# Side-chain substitutions in an antibody Fv against a LuxR-related regulator

The target was the LuxR C-terminal-related transcriptional regulator from Armatimonas sp.

Target sequence: MSEVTKFELMPCLKALLDCCIEKGTTDTHVLAESLSLSEETVDTYWKRIKATLGIQKRHEAVRLVREGRILSKYSAKPGGGVKAKAFRATKVSHFLGLAA

Starting Fv, with VH and VL each numbered sequentially: VH: EVQLQQSGAELVKPGASVKLSCTASGFTSNDDETHWVKQRPEQGLEWIGRILTNLGETKYDPKFQGKATITADTSSNAAYLQLSSLTSEDTAVYFCARPGRYYYYWGQGTLVTVSS VL: DIVLTQSPASLAVSLGQRATISCRASESPDDEDPIYLHWYQQKPGQPPKLLIYRVSNLESGIPTRFSGSGSRTDFTLTINPVEADDVATYYCQQSLDGVMAFGGGTKLEIK

Folding the sequences together gives this model.
């Protein structure tokens, strides 16, 4: 039935990956500037993404986002003011021509 | 102007607990990360641990497991260090530090004196 | 975890001379990863004050007589010329994955 593994990432990690798609890069400096984060924090986020997804390269995570396989957690704690949303697989294959 | 304001000095008895605070202002970054560092009189800097609220993660140096508890309140831009079962070895200045774009900003330090 | 070994533990230097402080890391990041190694000055009763960030970048307001260099696992803080105001303890600090490591410190004195 389910052919495709879905992953859940903390909102800050998902935001990093979405920024990669928007900016067309995985470069630490560009991402840090765009998200108003320190470069150390961006590199820490990448290590967490790689560990959670079981991957070795940044572009593999971006590919998973394009395939609709990355879902965002809505709250790091119960009642944290962010409502949980139902996770759903979506068809995003119509976003063609993107790098990697 | 970026500032980290720490709570005032503490004089406490052995066996008690203490909770120190660190309040951030003027930070424009979305990092929500606070480190705590211990410095005993005339000694070096020891990392206690840190909290990464955006990841829901807290990590401690093994020496401070069970001694220190780090928490944060994002709505007030504050982080806290609780020290339990105090002994004379806990007499020190405790600093908080928080990342800016390229390096950390530091609080002014809080002196904790454990007196029998 | 990264361990930083700082040397010497204390250093006495004449005014106007060169002071050199070494920091050695127990491991190095991959060649393509940034090195978040910083140098701090600390005077009694004060928090650490940043001098140099990311190996060799001079912080705003710090005199150019302070400089940092190094690569991989070997790093150096140089003070040239040493002035009376430089009497302090100096620390290297490196961060990886949100963990801070500190060198043991170097007390600088004027002889």
């Amino acid at each position: 039935m389910s052919e495709v593994t879905k992953f859940e990432l903390m909102p800050c990690l998902k935001a990093l990956l979405d920024c990669c798609i928007e900016k067309g890069t995985t470069d630490t400096h560009v991402l840090a500037e765009s998200l108003s984060l320190s470069e150390e924090t961006v590199d820490t986020y990448w290590k967490r993404i790689k560990a959670t997804l079981g991957i070795q390269k940044r572009h593999e995570a971006v590919r998973l986002v394009r395939e609709g396989r990355i879902l965002s957690k809505y709250s790091a704690k119960p009642g944290g003011g962010v409502k949980a949303k139902a996770f759903r697989a979506t068809k995003v294959s119509h976003f063609l021509g993107l790098a990697a | 102007e970026v500032q980290l304001q720490q709570s005032g000095a503490e004089l406490v008895k052995p066996g008690a607990s203490v909770k120190l605070s660190c309040t951030a202002s003027g930070f424009t970054s979305n990092d929500d990360e606070t480190h705590w560092v211990k410095q005993r009189p005339e000694q070096g800097l020891e990392w206690i641990g840190r909290i990464l609220t955006n990841l829901g993660e807290t990590k401690y140096d093994p020496k401070f497991q069970g001694k220190a508890t780090i928490t944060a309140d994002t709505s007030s831009n504050a982080a806290y260090l609780q020290l339990s079962s105090l002994t004379s070895e806990d007499t020190a200045v405790y600093f908080c530090a928080r990342p800016g774009r390229y390096y950390y900003y530091w609080g002014q330090g809080t002196l904790v004196t454990v007196s029998s | 975890d990264i361990v930083l070994t700082q040397s010497p533990a204390s250093l006495a230097v004449s005014l106007g001379q060169r002071a050199t402080i070494s920091c050695r890391a127990s491991e190095s990041p991959d060649d393509e990863d940034p090195i978040y190694l910083h140098w701090y000055q600390q005077k009694p009763g004060q928090p650490p004050k940043l001098l140099i960030y990311r190996v060799s970048n001079l912080e705003s307001g710090i005199p150019t007589r302070f400089s940092g260099s190094g690569s991989r696992t070997d790093f150096t803080l140089t003070i040239n010329p040493v002035e009376a105001d430089d009497v302090a303890t100096y620390y290297c600090q490196q961060s990886l994955d949100g963990v801070m490591a500190f060198g043991g410190g170097t007390k600088l004195e004027i002889k």

All structures and effects on binding described here were predicted by computation, and none was measured in a laboratory.

## 1. VH D31N

VH D31N left predicted affinity about the same, and the starting Fv remained the parent sequence. Like aspartate, asparagine hydrogen-bonded to target S38 and T41 and lay against L37, although it packed less closely on the first two. The site appeared to need hydrogen bonding more than a negative charge.

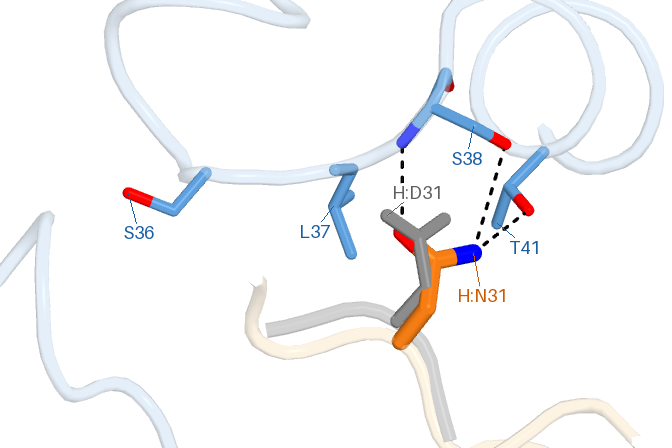
VH D31N, with the old side chain in gray, the new one in orange and target S36, L37, S38 and T41 in blue. Dashes in these pictures mark polar contacts in a single prediction; some don't hold up in repeat predictions, and the text doesn't count them.

## 2. VH R101K

VH R101K was computed to be roughly neutral and was not kept. Arginine had only grazed the target. In a shifted pose, lysine formed a salt bridge with target E33 and a backbone hydrogen bond with target E39, yet these added contacts brought no net advantage.

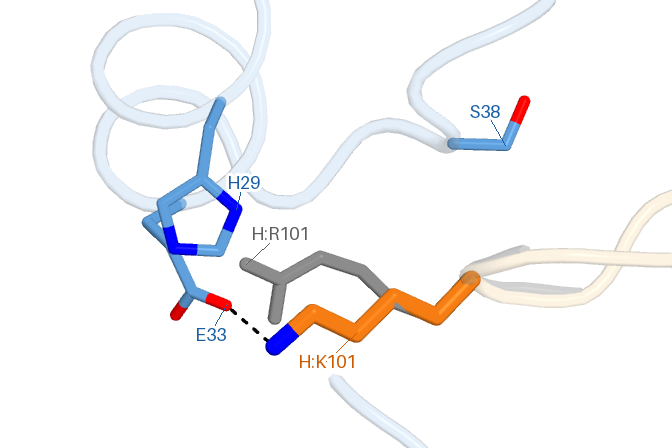
VH R101K beside target H29, E33 and S38.

## 3. VH N54L

With VH N54L, predicted affinity fell, so asparagine stayed. It had rested against target C12 and hydrogen-bonded to Y45, whereas leucine packed against target F87 instead. A leucine side chain cannot form hydrogen bonds, and its new nonpolar contact probably did not repay the loss.

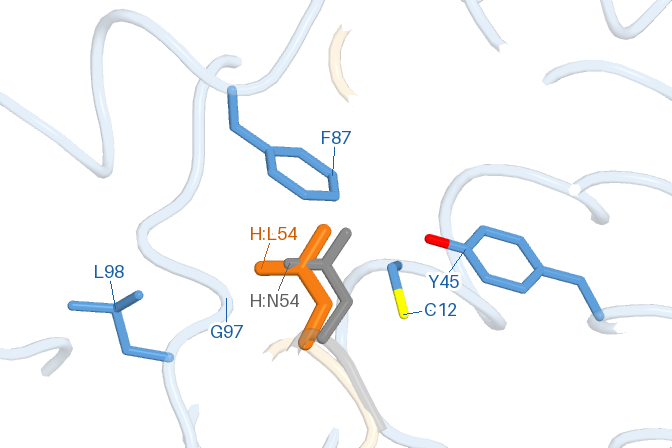
VH N54L among target C12, Y45 and F87.

## 4. VH L55F + VH G56M + VL P34K

The design carrying VH L55F + VH G56M + VL P34K was far less likely to bind, by the model, and was discarded. VH L55 had occupied a hydrophobic patch formed by target M10, C12, L13 and Y45. VH G56 had no steady contact, and VL P34 only brushed target D43. The variant could not be placed reliably on the target. Crowding by phenylalanine was plausible, but the three effects could not be separated.

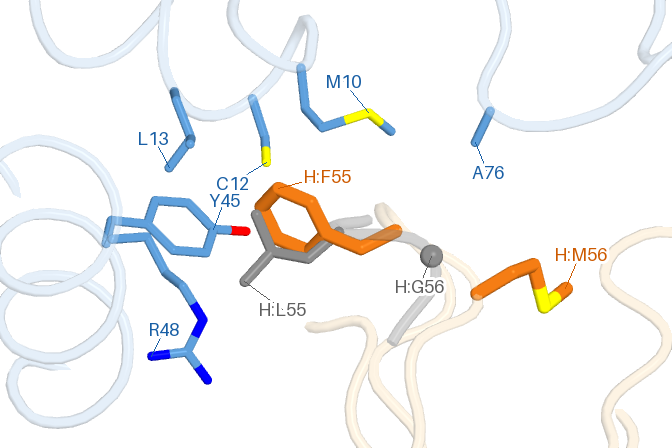
VH L55F + VH G56M laid onto the parent pose, near target M10, C12, L13 and Y45.

## 5. VL Y36V

Predicted affinity hardly moved with VL Y36V, and tyrosine was retained. Valine still packed against target E40 but gave up hydrogen bonds to target D43 and the E39 backbone, along with packing against E39. VH D31 also lost its packing against target T41. The contacts did not explain why these losses cost so little.

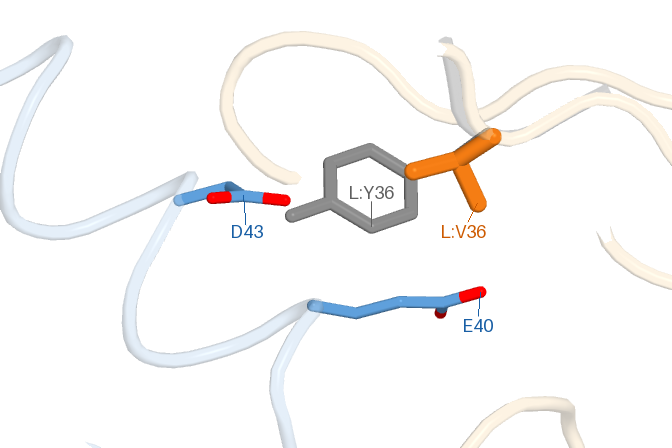
VL Y36V next to target E40 and D43.

## 6. VH L55K

VH L55K was computed to be strongly unfavorable and was rejected. Leucine had nestled against target M10, C12, L13 and Y45, and with lysine no dependable binding pose emerged. This single substitution showed the position's importance: a charged amine is costly to remove from water and probably suited the nonpolar patch poorly.

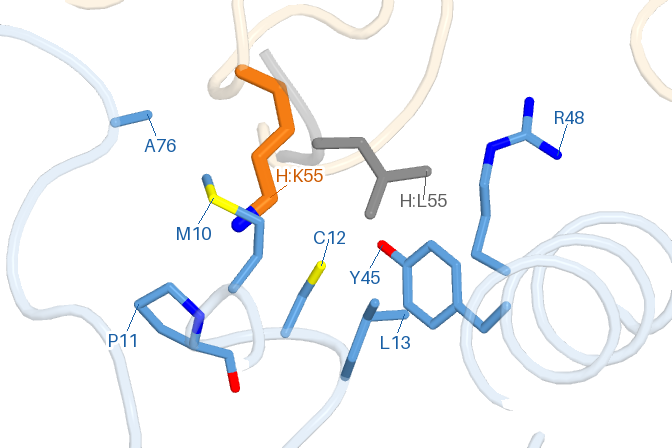
VH L55K laid onto the parent pose, with target M10, C12, L13 and Y45.

## 7. VH T28V + VH L55A + VH R101Y

Combining VH T28V + VH L55A + VH R101Y gave a design expected to be a much weaker binder, and the parent sequence stood. No trustworthy complex was obtained. VH T28 and VH R101 had touched the target only lightly, so suspicion fell on alanine being too short to replace VH L55 in the hydrophobic patch, though its effect was not isolated.

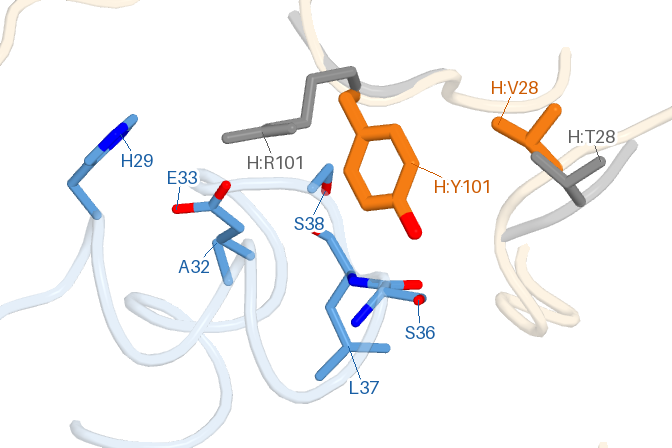
VH R101Y + VH T28V laid onto the parent pose, near target H29, E33, S36 and L37.

## 8. VH S29M + VH L55Y + VH E57S

Predicted affinity was far lower for VH S29M + VH L55Y + VH E57S, and none was carried forward. The Fv's placement became uncertain. VH S29 had merely skimmed target S36, but the other substitutions put a larger, more polar ring at the hydrophobic patch and removed the acid that paired with target R48. Either could have contributed.

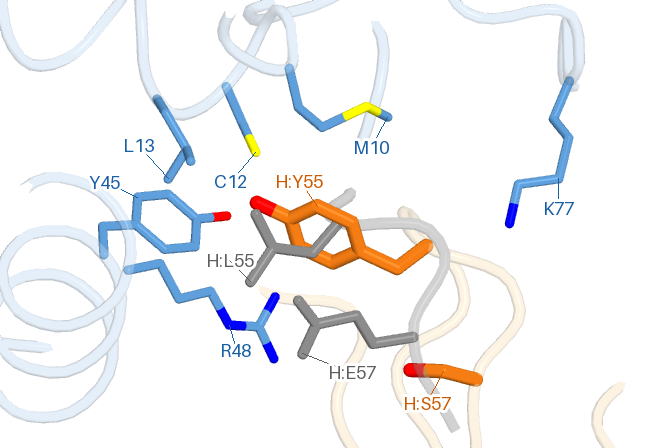
VH L55Y + VH E57S with target M10, C12, L13, Y45 and R48.

## 9. VH G56E

With VH G56E, predicted affinity rose sharply, and this design became the parent sequence. Glycine had made no lasting contact, whereas glutamate packed against target M10 and Y74 and hydrogen-bonded to Y74. Its methylene groups and polar tip seemed well matched to the rim of the hydrophobic patch. Elsewhere, VL D33 gained a salt bridge with target K47.

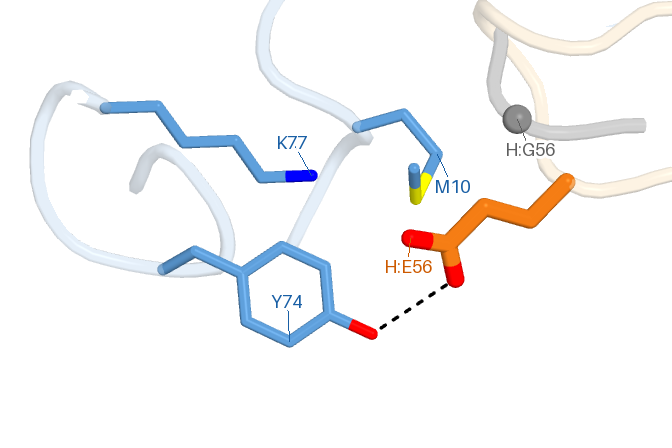
VH G56E near target M10, Y74 and K77.

## 10. VH T58I + VL P34H + VL L96D

VH T58I + VL P34H + VL L96D was computed to be favorable, and all three joined the parent sequence. VL H34 turned proline's glancing contacts into packing against target T28 and a hydrogen bond from its own backbone to target D43. VL D96 formed a salt bridge with target K47, which leucine had scarcely reached. VH position 58 made no steady contact in either form.

VL E32 also engaged target K57 and R58, while VH E33 came near the like charge of target E40. The new VL contacts offered the likeliest explanation, but no single substitution could be credited.

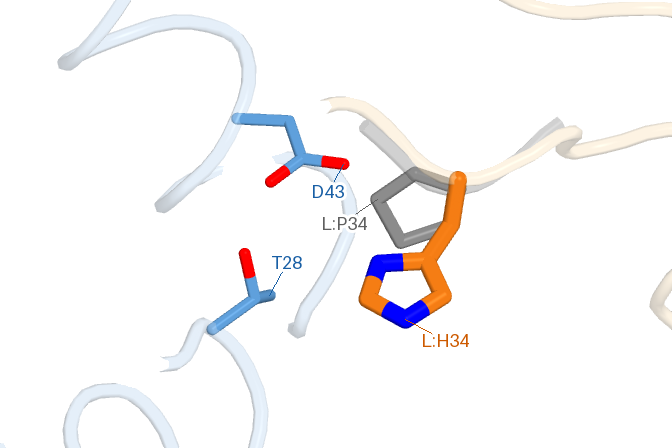
VL P34H with target T28 and D43.

## 11. VH N54G + VH R101H + VL H34Y

VH N54G + VH R101H + VL H34Y made the Fv far less likely to bind, by the model, and the design was dropped. Glycine lost the packing against target C12 and the hydrogen bond to Y45. VH R101 had by now acquired a hydrogen bond to target H29 and a salt bridge with E39; histidine lost both, though it reached target A32 and the L37 backbone. VL Y34 added packing against target E39 but lacked the backbone bond to D43.

The pose shifted, and VL D33 parted from target K47. Removing VH N54 may have mattered, as in design 3, but its share was unknown.

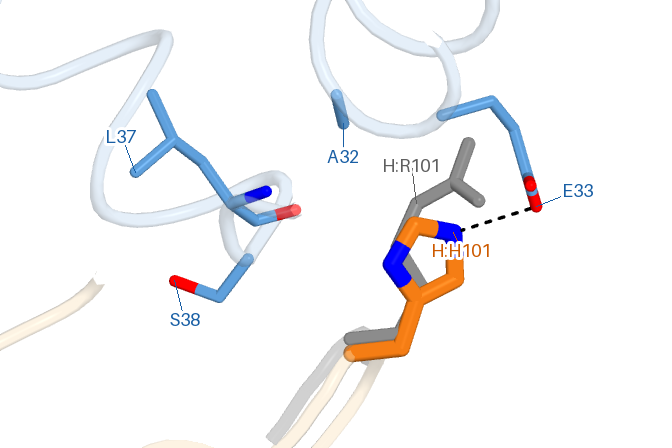
VH R101H alongside target A32, E33, L37 and S38.

## 12. VL D30S

Predicted affinity fell steeply with VL D30S, so aspartate was kept. It had formed a salt bridge with target K50, whereas uncharged serine found no steady partner. The pose shifted, and packing was lost between VH D31 and target T41 and between VH E57 and target R48. The charge may have helped to orient the whole Fv.

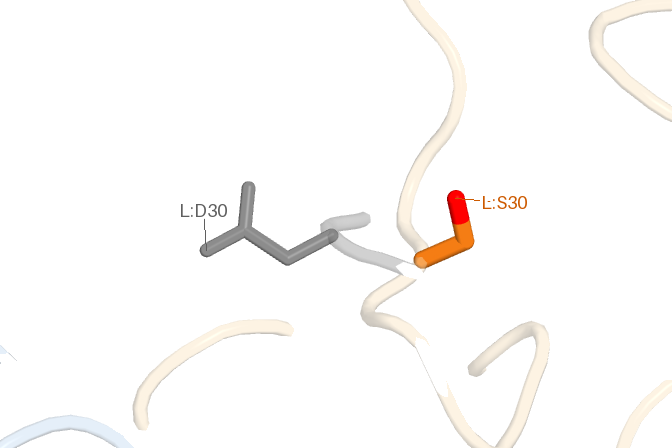
VL D30S, with no target residue close enough to be drawn.

## 13. VL D97N

The VL D97N design was about as likely to bind as its parent, by the model, and was not adopted. Asparagine still lay against target K47 and replaced the salt bridge to target R48 with a hydrogen bond, while VH Y104 lost packing against target E40. A neutral polar partner apparently sufficed here.

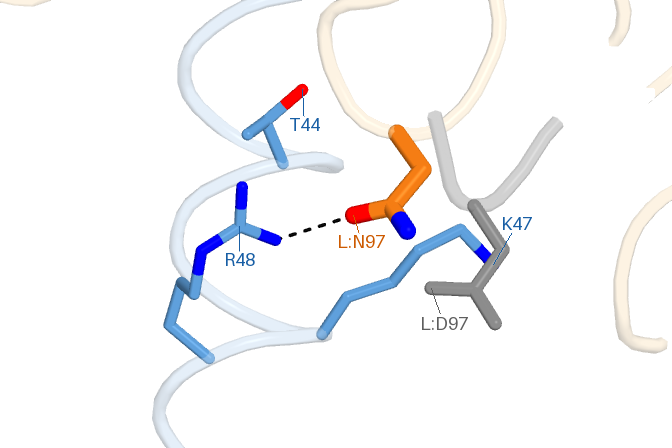
VL D97N near target T44, K47 and R48.

## 14. VH T28D

VH T28D had little effect on predicted affinity and was set aside. Threonine had lightly touched target S36 and L98, and aspartate only grazed S36, consistent with a peripheral position where added charge mattered little.

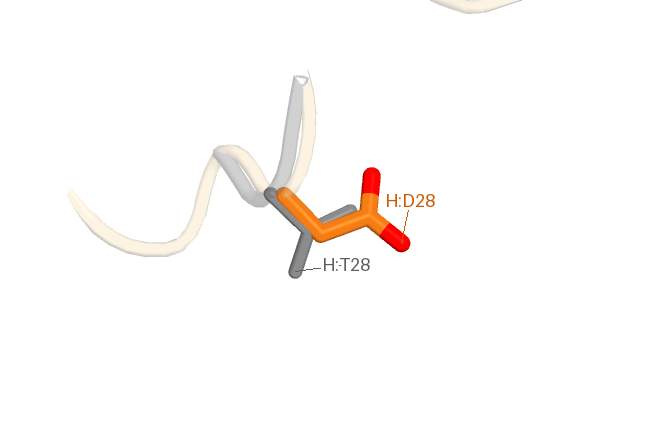
VH T28D, with no target residue within drawing range.

## 15. VH R101K

In the newer parent sequence, VH R101K was again computed to be about neutral, and arginine stayed. Lysine exchanged the bonds to target H29 and E39 for a salt bridge with target E33. The pose shifted, and VH E56 gained packing against target F87. Either basic side chain seemed able to find an acidic partner.

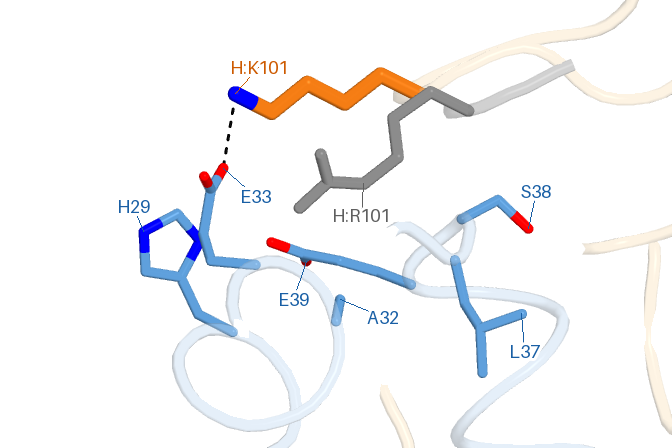
VH R101K among target H29, E33, S38 and E39.

## 16. VH N30V

Predicted affinity was essentially unchanged by VH N30V, which was not retained. Valine lost the hydrogen bond to the target L35 backbone but preserved the backbone-to-backbone bond with target S36 and packed against that residue. VH R101 lost packing against target E33. The surviving bond needed no polar side chain, which may explain the tolerance.

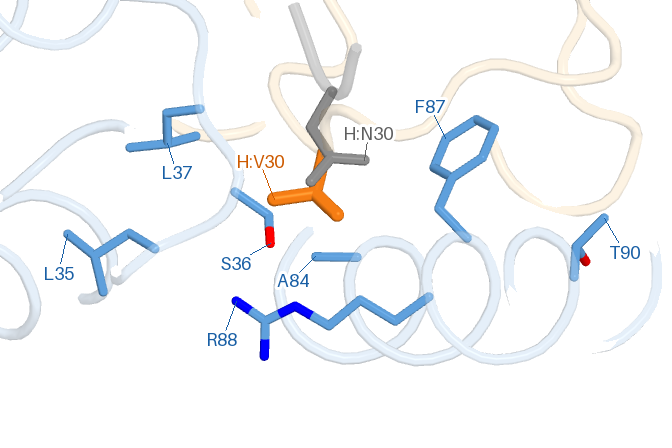
VH N30V beside target L35, S36 and L37.

## 17. VH L52D

VH L52D gave a design expected to be a stronger binder, which became the parent sequence. Leucine had made only faint contact with target T44, as aspartate did with target Y45. VH E33 no longer sat near target E40, possibly easing repulsion, but VH L55 lost packing against target M10 and VL G98 lost a backbone hydrogen bond to target T44. The contacts did not clearly explain the gain.

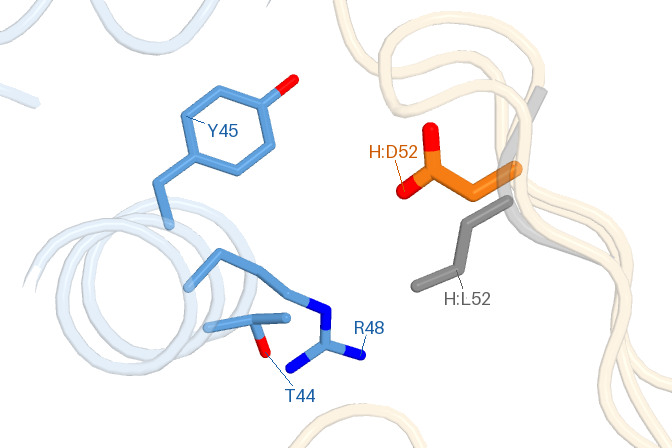
VH L52D near target T44, Y45 and R48.

## The resulting Fv and the target's preferences

Design 17 was the best overall, with a predicted affinity far higher than that of the starting Fv and a confidently modelled interface. It carried VH L52D + VH G56E + VH T58I + VL P34H + VL L96D.

Final sequence: VH: EVQLQQSGAELVKPGASVKLSCTASGFTSNDDETHWVKQRPEQGLEWIGRIDTNLEEIKYDPKFQGKATITADTSSNAAYLQLSSLTSEDTAVYFCARPGRYYYYWGQGTLVTVSS VL: DIVLTQSPASLAVSLGQRATISCRASESPDDEDHIYLHWYQQKPGQPPKLLIYRVSNLESGIPTRFSGSGSRTDFTLTINPVEADDVATYYCQQSDDGVMAFGGGTKLEIK

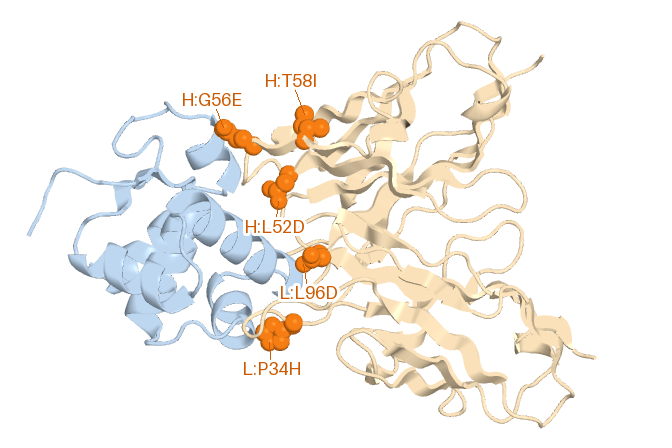
The final complex, with the target in pale blue, the Fv in pale orange and the side chains that differ from the start as orange spheres.

In VH, the predictions favored leucine at 55 against target C12, L13 and Y45, flanked by hydrogen-bonding side chains: asparagine at 54 for target Y45 and glutamate at 56 for target Y74. Aspartate was preferred to leucine at VH 52, for unclear reasons.

They also favored acidic residues facing the target's basic ones. VH E57 and VL D97 paired with target R48, and VL D33 and VL D96 with target K47. Aspartate was strongly preferred to serine at VL 30, although VL E32 held the salt bridge to target K50 in the final complex.

There was latitude elsewhere: aspartate or asparagine at VH 31 and VL 97, arginine or lysine at VH 101, and valine at VH 30 or VL 36. The predictions argued against lysine at VH 55, loss of the hydrogen-bonding amide at VH 54 and removal of the VL 30 acid. Alanine and aromatic residues at VH 55 also warranted caution, though they were tested only alongside other substitutions.